The starting design is a 91-residue minibinder modelled against a DUF4242 domain-containing protein. Its second helix lies across the target's sheet, its third strand runs along one edge, and its tail follows another.

Target: MPTFLDSHPMGPVEEEALKQAQKSPTDEFGITHKNILYNKQENKVFCILDAPNKEAVENSHQKLGMKCDWVIEVQTTA

Starting design: SRRQRILERAVRRLRRNFPAVKDARAVGDRISYRVRLRSGTFLAEASMSLDELRAWAEKVLEFARFLNRMAAARAAGRSDEYQATRDFLNQ

Co-folded model of the target and the binder:
């Protein structure tokens, strides 16, 4: 399954919601979070995800009311 | 080939402009690279066209700059400013 890196604003999303998303099983779009890095002051979140495709990543975030600034395919060694 | 040479030039520019990117090289139509995080974690190669590579590299740089800010904050004792839901270092 491909791995993606995305970036989006944090907005009103609380830290606990990000932690819960990390713990959640694979969602209805096929997304599993590998890691979520964030800084509230910068209003920035970076997600590392396993997903079937780029559209699934975008759809999953859109359902949560978030729009990705960008999504790219990556590979990780960890 | 001409395409391979163009790709290798783009890879060299990526390495020069993004100090956190290590071992970047062209492999066929793909870029193989590592990003050295404070944790030592690396992002491995992806397959893409030359134009997609340029756009992709800009986004990788954005992420690398964020990681550099996170590492600097941690060194200064302000690790709570930058958070990860799972520590890369311990994965």
């Amino acid at each position: 399954m491909p791995t993606f890196l995305d970036s989006h604003p944090m907005g009103p999303v609380e830290e606990e919601a990000l932690k819960q998303a990390q713990k959640s099983p694979t969602d209805e779009f096929g997304i599993t979070h590998k890691n979520i890095l964030y800084n509230k002051q910068e209003n920035k979140v970076f997600c590392i995800l396993d997903a079937p495709n780029k559209e699934a990543v975008e759809n999953s975030h859109q359902k949560l009311g978030m729009k990705c600034d960008w999504v790219i395919e990556v590979q990780t060694t960890a | 080939s001409r395409r391979q040479r163009i790709l290798e030039r783009a890879v060299r520019r990526l390495r020069r402009n993004f100090p956190a990117v290590k071992d970047a090289r062209a492999v066929g139509d793909r870029i193989s690279y590592r990003v050295r995080l404070r944790s030592g974690t690396f992002l491995a190669e992806a397959s893409m066209s030359l134009d997609e590579l340029r756009a992709w590299a800009e986004k990788v740089l954005e992420f690398a700059r964020f990681l550099n800010r996170m590492a600097a904050a941690r060194a200064a004792g302000r690790s709570d400013e930058y958070q990860a839901t799972r520590d890369f270092l311990n994965q």

All structures and binding effects here are computed, and none has been measured. Each step changes the reference, the best design so far. Residues belong to the binder unless assigned to the target.

Step 1. What does E62P+Q83Y do? Helical E62 forms a salt bridge with target K44, packs on target F46 and hydrogen-bonds to target W70. Q83, in the tail, pairs backbones with target Y38.

Prediction: The modelled interaction gets much weaker, and no reliable pose emerges. Proline removes the acid and probably disrupts the helix, though Y83 may also contribute.

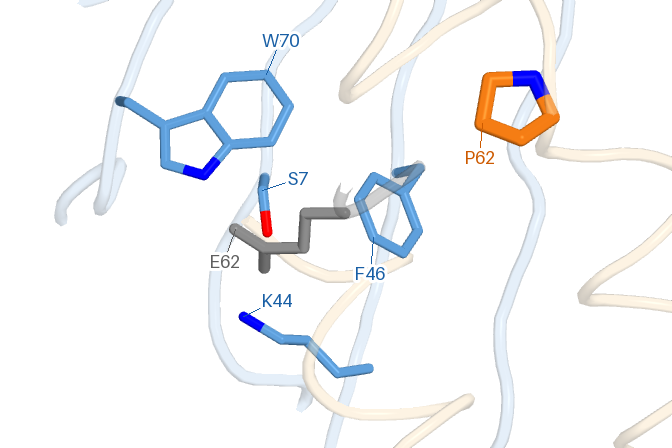
E62P on the reference pose near target K44, F46 and W70, with the old side chain gray, the new orange and target residues blue. Here and below, any dashes link polar atoms that lie close in one sampled model; the discussion ignores those that don't recur across predictions.

Step 2. What about Q83L? Besides pairing backbones with target Y38, Q83 packs against it.

Prediction: The variant ranks about the same, and the reference stays. Leucine keeps both interactions, suggesting that glutamine's side-chain amide is dispensable.

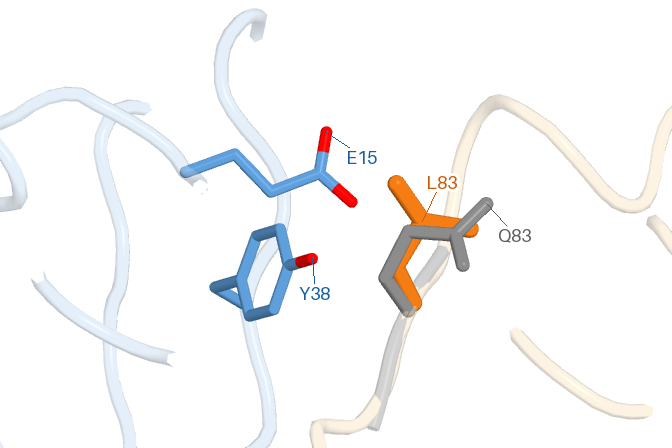
Q83L beside target E15 and Y38.

Step 3. How does K59R+A84L fare? K59 rests on target W70 and I72, and A84 on target L37.

Prediction: This is a poorer predicted binder. Both new residues keep those partners, but F88 loses target L37. The larger L84 may crowd it out, although R59's part cannot be separated.

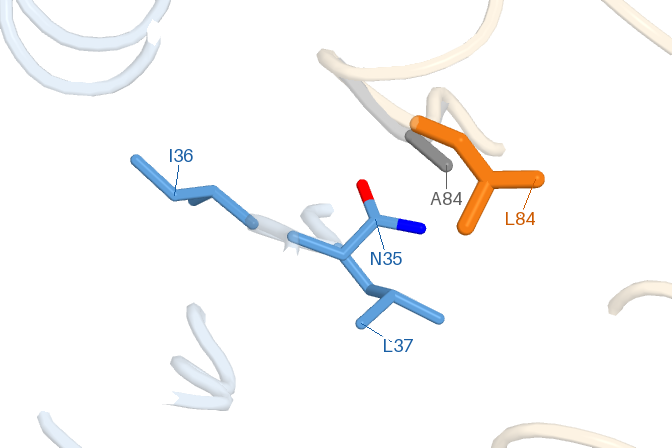
A84L beside target N35, I36 and L37.

Step 4. What follows from K59P+F66P+Y82D+D87E? K59 lies on target W70 and I72, and F66 covers target L37, F46 and their neighbours. Y82 hydrogen-bonds to target E42, while D87 grazes target N35.

Prediction: The modelled interface deteriorates sharply, leaving no trustworthy placement. The prolines plausibly break the helix, and D82 could repel target E42.

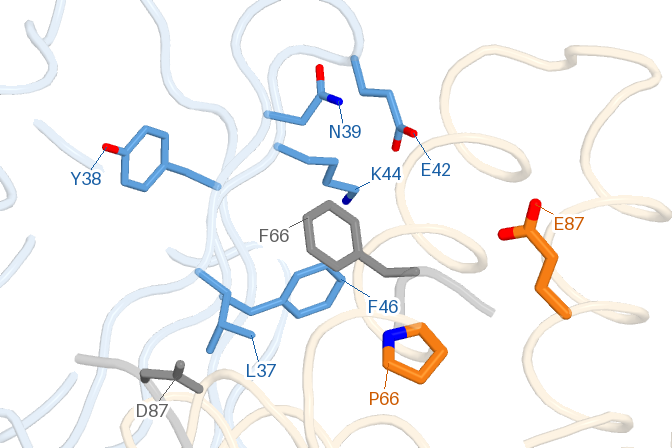
F66P and D87E on the reference pose, with target L37, Y38, N39 and F46.

Step 5. What happens with E62K+R86E? E62 pairs with target K44, and R86's backbone hydrogen-bonds to target N35.

Prediction: The design ranks far worse and has no dependable pose. Lysine facing target K44 probably turns attraction into repulsion, but two charges are reversed together.

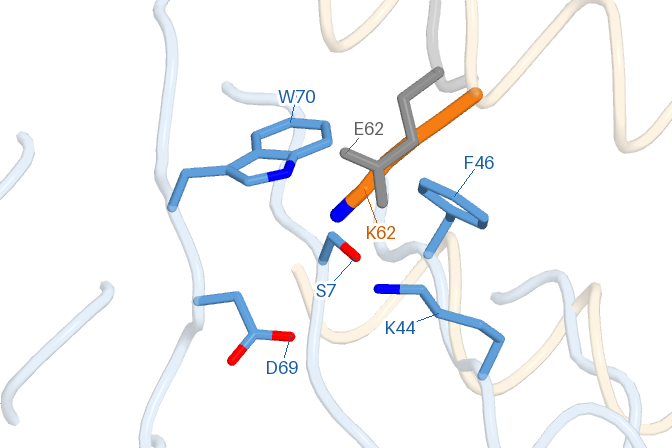
E62K on the reference pose near target K44, F46 and W70.

Step 6. How does S39E+R86K compare? S39, in the third strand, has no lasting target contact. R86 holds target N35 through its backbone.

Prediction: The pair is predicted to strengthen binding and becomes the reference. K86 keeps the backbone bond, and E39 finds no steady partner. F42 gains packing on target V74, while F66 loses target E42 and F88 loses target L37. These shifts do not clearly explain the gain.

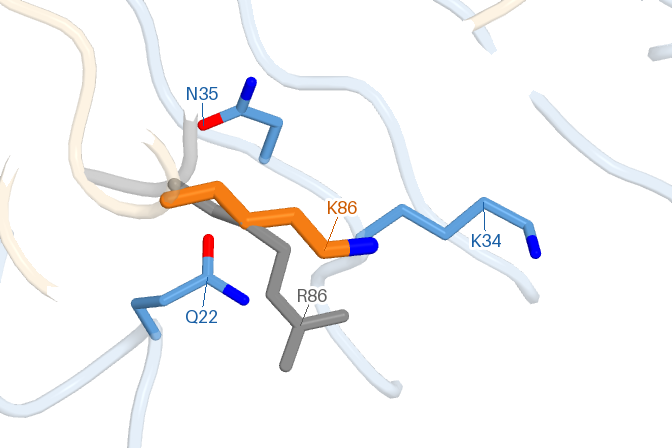
R86K beside target Q22, K34 and N35.

Step 7. What is the effect of S32D+R38K+T41I+F63Y? S32 has no regular target partner, R38 brushes target N35, and T41 skims target Q75 to T77. F63 sits on target L5, L37 and F46.

Prediction: The variant is a far poorer predicted binder, with its position unresolved. Tyrosine's hydroxyl may be costly to bury on that hydrophobic patch, but any of the changes could contribute.

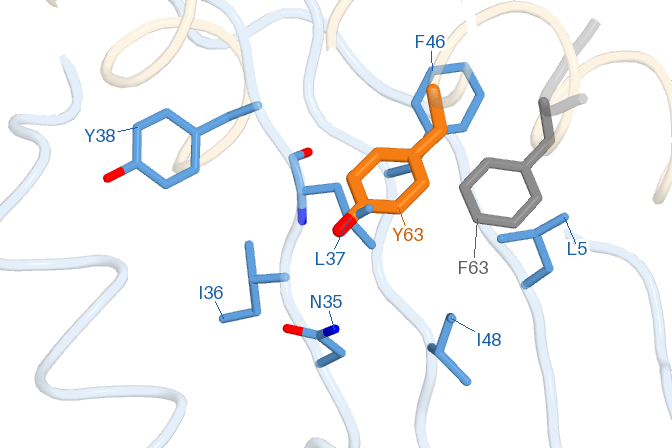
F63Y on the reference pose, with target L5, L37, F46 and I48.

Step 8. What does R38N do? The arginine, in the third strand, makes only glancing contact with target N35.

Prediction: The modelled interaction gets stronger, and N38 is carried forward. It has no steady target contact in this model, so the contacts leave the benefit unexplained.

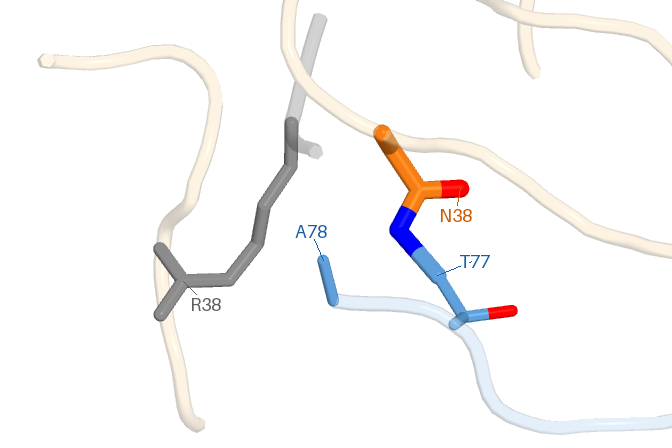
R38N near target T77 and A78, with the old binder laid onto the new pose.

Step 9. What comes of W56F+K59N+L61I+A71V? W56 packs on target I72, and K59 on target W70 and I72. Neither L61 nor A71 consistently touches the target.

Prediction: The modelled interface improves greatly, making this the reference. F56 keeps target I72, while N59 packs on and hydrogen-bonds to target W70. I61 and V71 still lack target partners. T85 gains target L18, and F66 loses contact with target K44. Smaller side chains at 56 and 59 may seat the helix better, but no single change can take the credit.

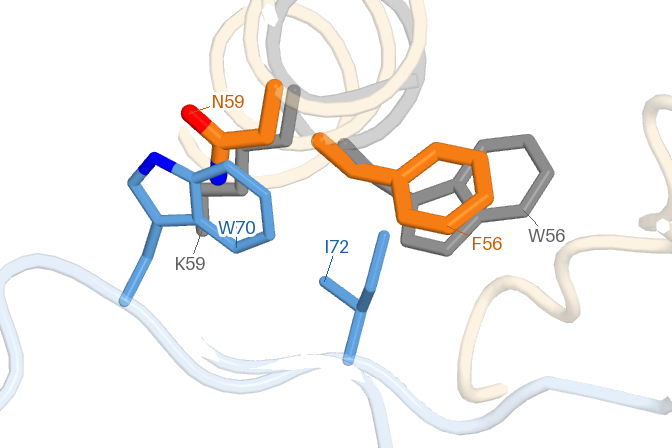
K59N and W56F beside target W70 and I72.

Step 10. How does L43M+E62D+R69W+Y82H rank? L43 now pairs backbones with target E73 and packs along target E73 to Q75. E62 forms its salt bridge with target K44, while R69 and Y82 both engage target E42.

Prediction: It ranks far worse, without a credible pose. Aspartate keeps the charge but may fall short of target K44, and tryptophan cannot replace R69's salt bridge.

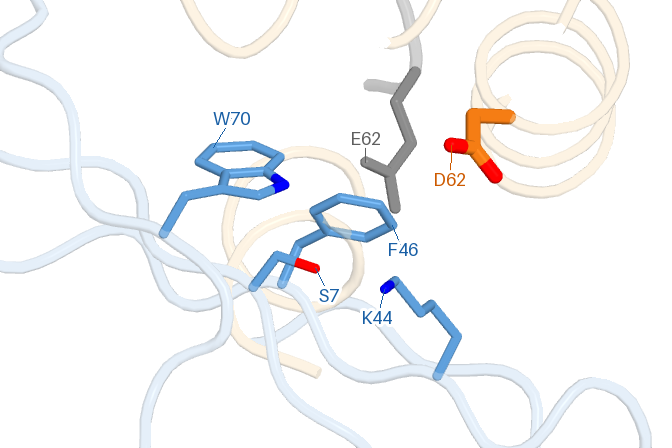
E62D on the reference pose near target K44, F46 and W70.

Step 11. What about L43E+E62L? L43 lies against target E73 to Q75, and E62 against target K44, F46 and W70.

Prediction: The changes are predicted to weaken binding severely, and the placement becomes uncertain. Leucine cannot supply E62's polar bonds, and E43 may be repelled by target E73.

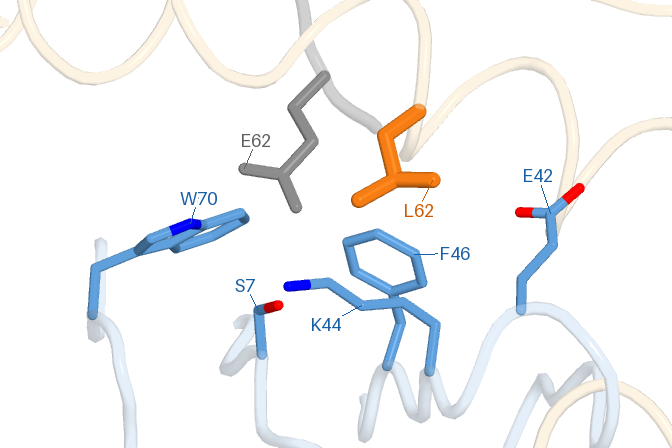
E62L on the reference pose near target K44, F46 and W70.

Step 12. What does E39Q do? In the current reference, E39's backbone hydrogen-bonds to target T76 and T77.

Prediction: The modelled interaction becomes far weaker. Q39 has no steady contact and L43 loses target E73, although K86 gains target Q22. The strand pairing appears to loosen. Since E39's bonds use its backbone, it is unclear why this side-chain change costs so much.

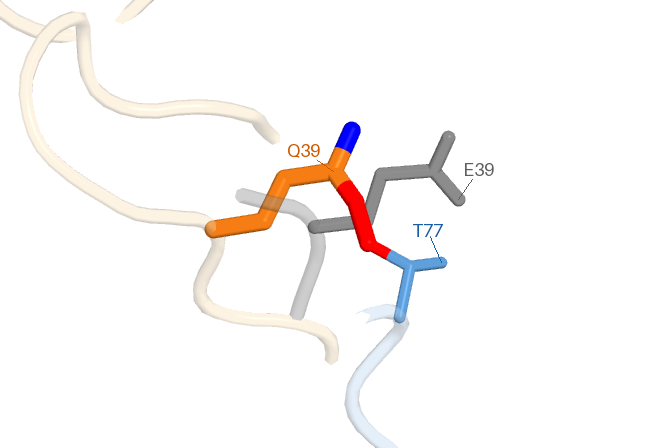
E39Q beside target T77.

Step 13. How does N59G fare? The asparagine packs on target W70 and hydrogen-bonds to it.

Prediction: The ranking is essentially unchanged, so N59 stays. Glycine only grazes target W70 and I72, which suggests that the hydrogen bond was not the main source of step 9's gain.

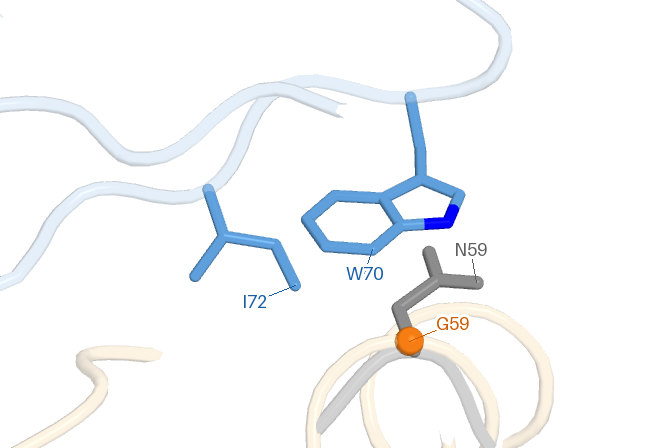
N59G beside target W70 and I72.

Step 14. What results from F42N+E45D+K86I+F88H? F42 packs on target L5, I72 and V74, and E45 forms a salt bridge with target K54. K86 holds target N35, while F88 now touches target L37 and A78.

Prediction: This is a much poorer predicted binder. N42 and D45 have no steady contacts, H88 merely brushes target N35, and I86 keeps target N35 while adding target Q22. The backbone pairings of E39 and L43 also disappear. Losing hydrophobic anchors and a salt bridge together probably unsettles the strand.

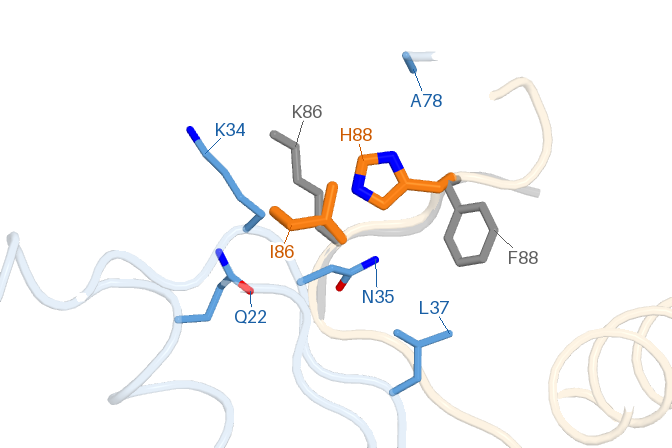
K86I and F88H with target Q22, N35, L37 and A78.

Step 15. What happens with L43E+E62Q+F66D+Q83P? L43 and Q83 pair backbones with target E73 and Y38, respectively. E62 bridges to target K44, and F66 covers target L37 and F46.

Prediction: The modelled interface deteriorates heavily, and no convincing pose is found. D66 would put charge on a hydrophobic surface, Q62 cannot form a salt bridge, and P83 has no backbone NH to donate. Their individual costs are unknown.

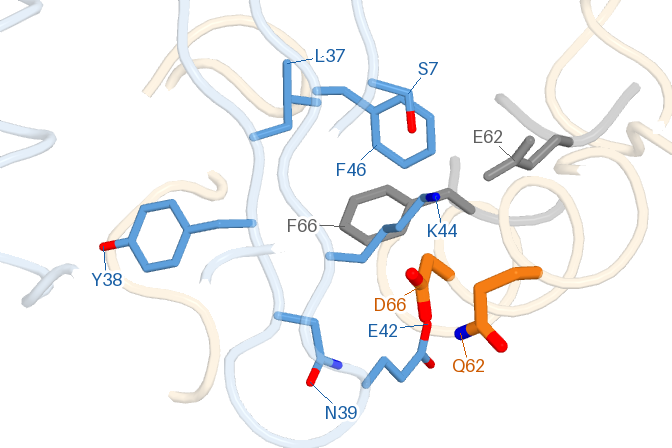
F66D and E62Q on the reference pose near target L37, K44 and F46.

Step 16. What does E62K do by itself? The glutamate still contacts target K44, F46 and W70.

Prediction: It is predicted to weaken binding drastically, with no reliable pose. This reversal alone is enough, probably because it replaces a salt bridge with repulsion from target K44.

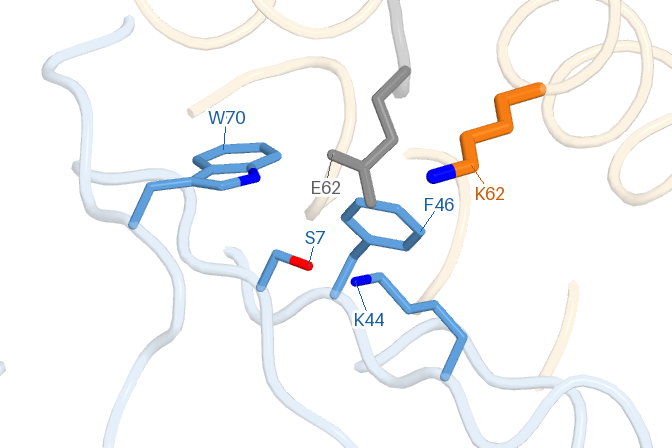
E62K on the reference pose, with target S7, K44, F46 and W70.

The best design is the one from step 9, carrying R38N+S39E+W56F+K59N+L61I+A71V+R86K. It ranks far better than the start and has a confidently predicted interface.

Final design: SRRQRILERAVRRLRRNFPAVKDARAVGDRISYRVRLNEGTFLAEASMSLDELRAFAENVIEFARFLNRMVAARAAGRSDEYQATKDFLNQ

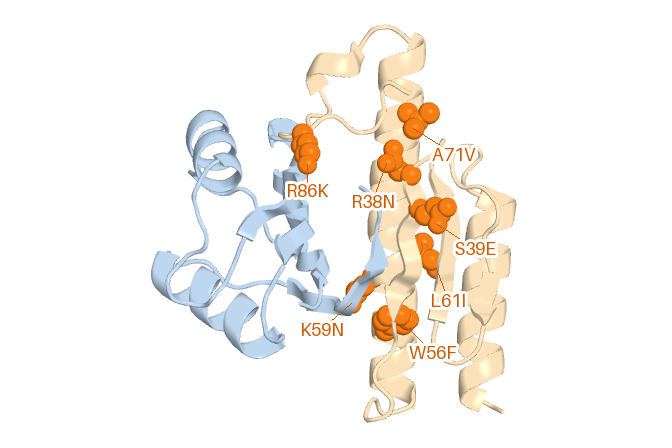
The final complex, with the target pale blue, the binder pale orange and the changed side chains as orange spheres.

The predictions favor glutamate at binder position 62, facing target K44 and W70, and glutamate over glutamine at 39. They also favor keeping F42, F63, F66 and F88 on the hydrophobic surface formed by target L5, L37, F46, I72 and V74, although these were changed only in combinations. The same caveat applies to E45 opposite target K54, and to R69 and Y82 at target E42.

Backbone pairing holds both edges in the model: E39, T41 and L43 run along target E73 to T77, while Q83 and T85 meet target Y38 and I36. Asparagine is preferred to arginine at 38, whereas 59 tolerates glycine and 83 tolerates leucine. The predictions argue most clearly against lysine at 62 and glutamine at 39, and more tentatively against prolines in the contact helix or polar replacements for the phenylalanines.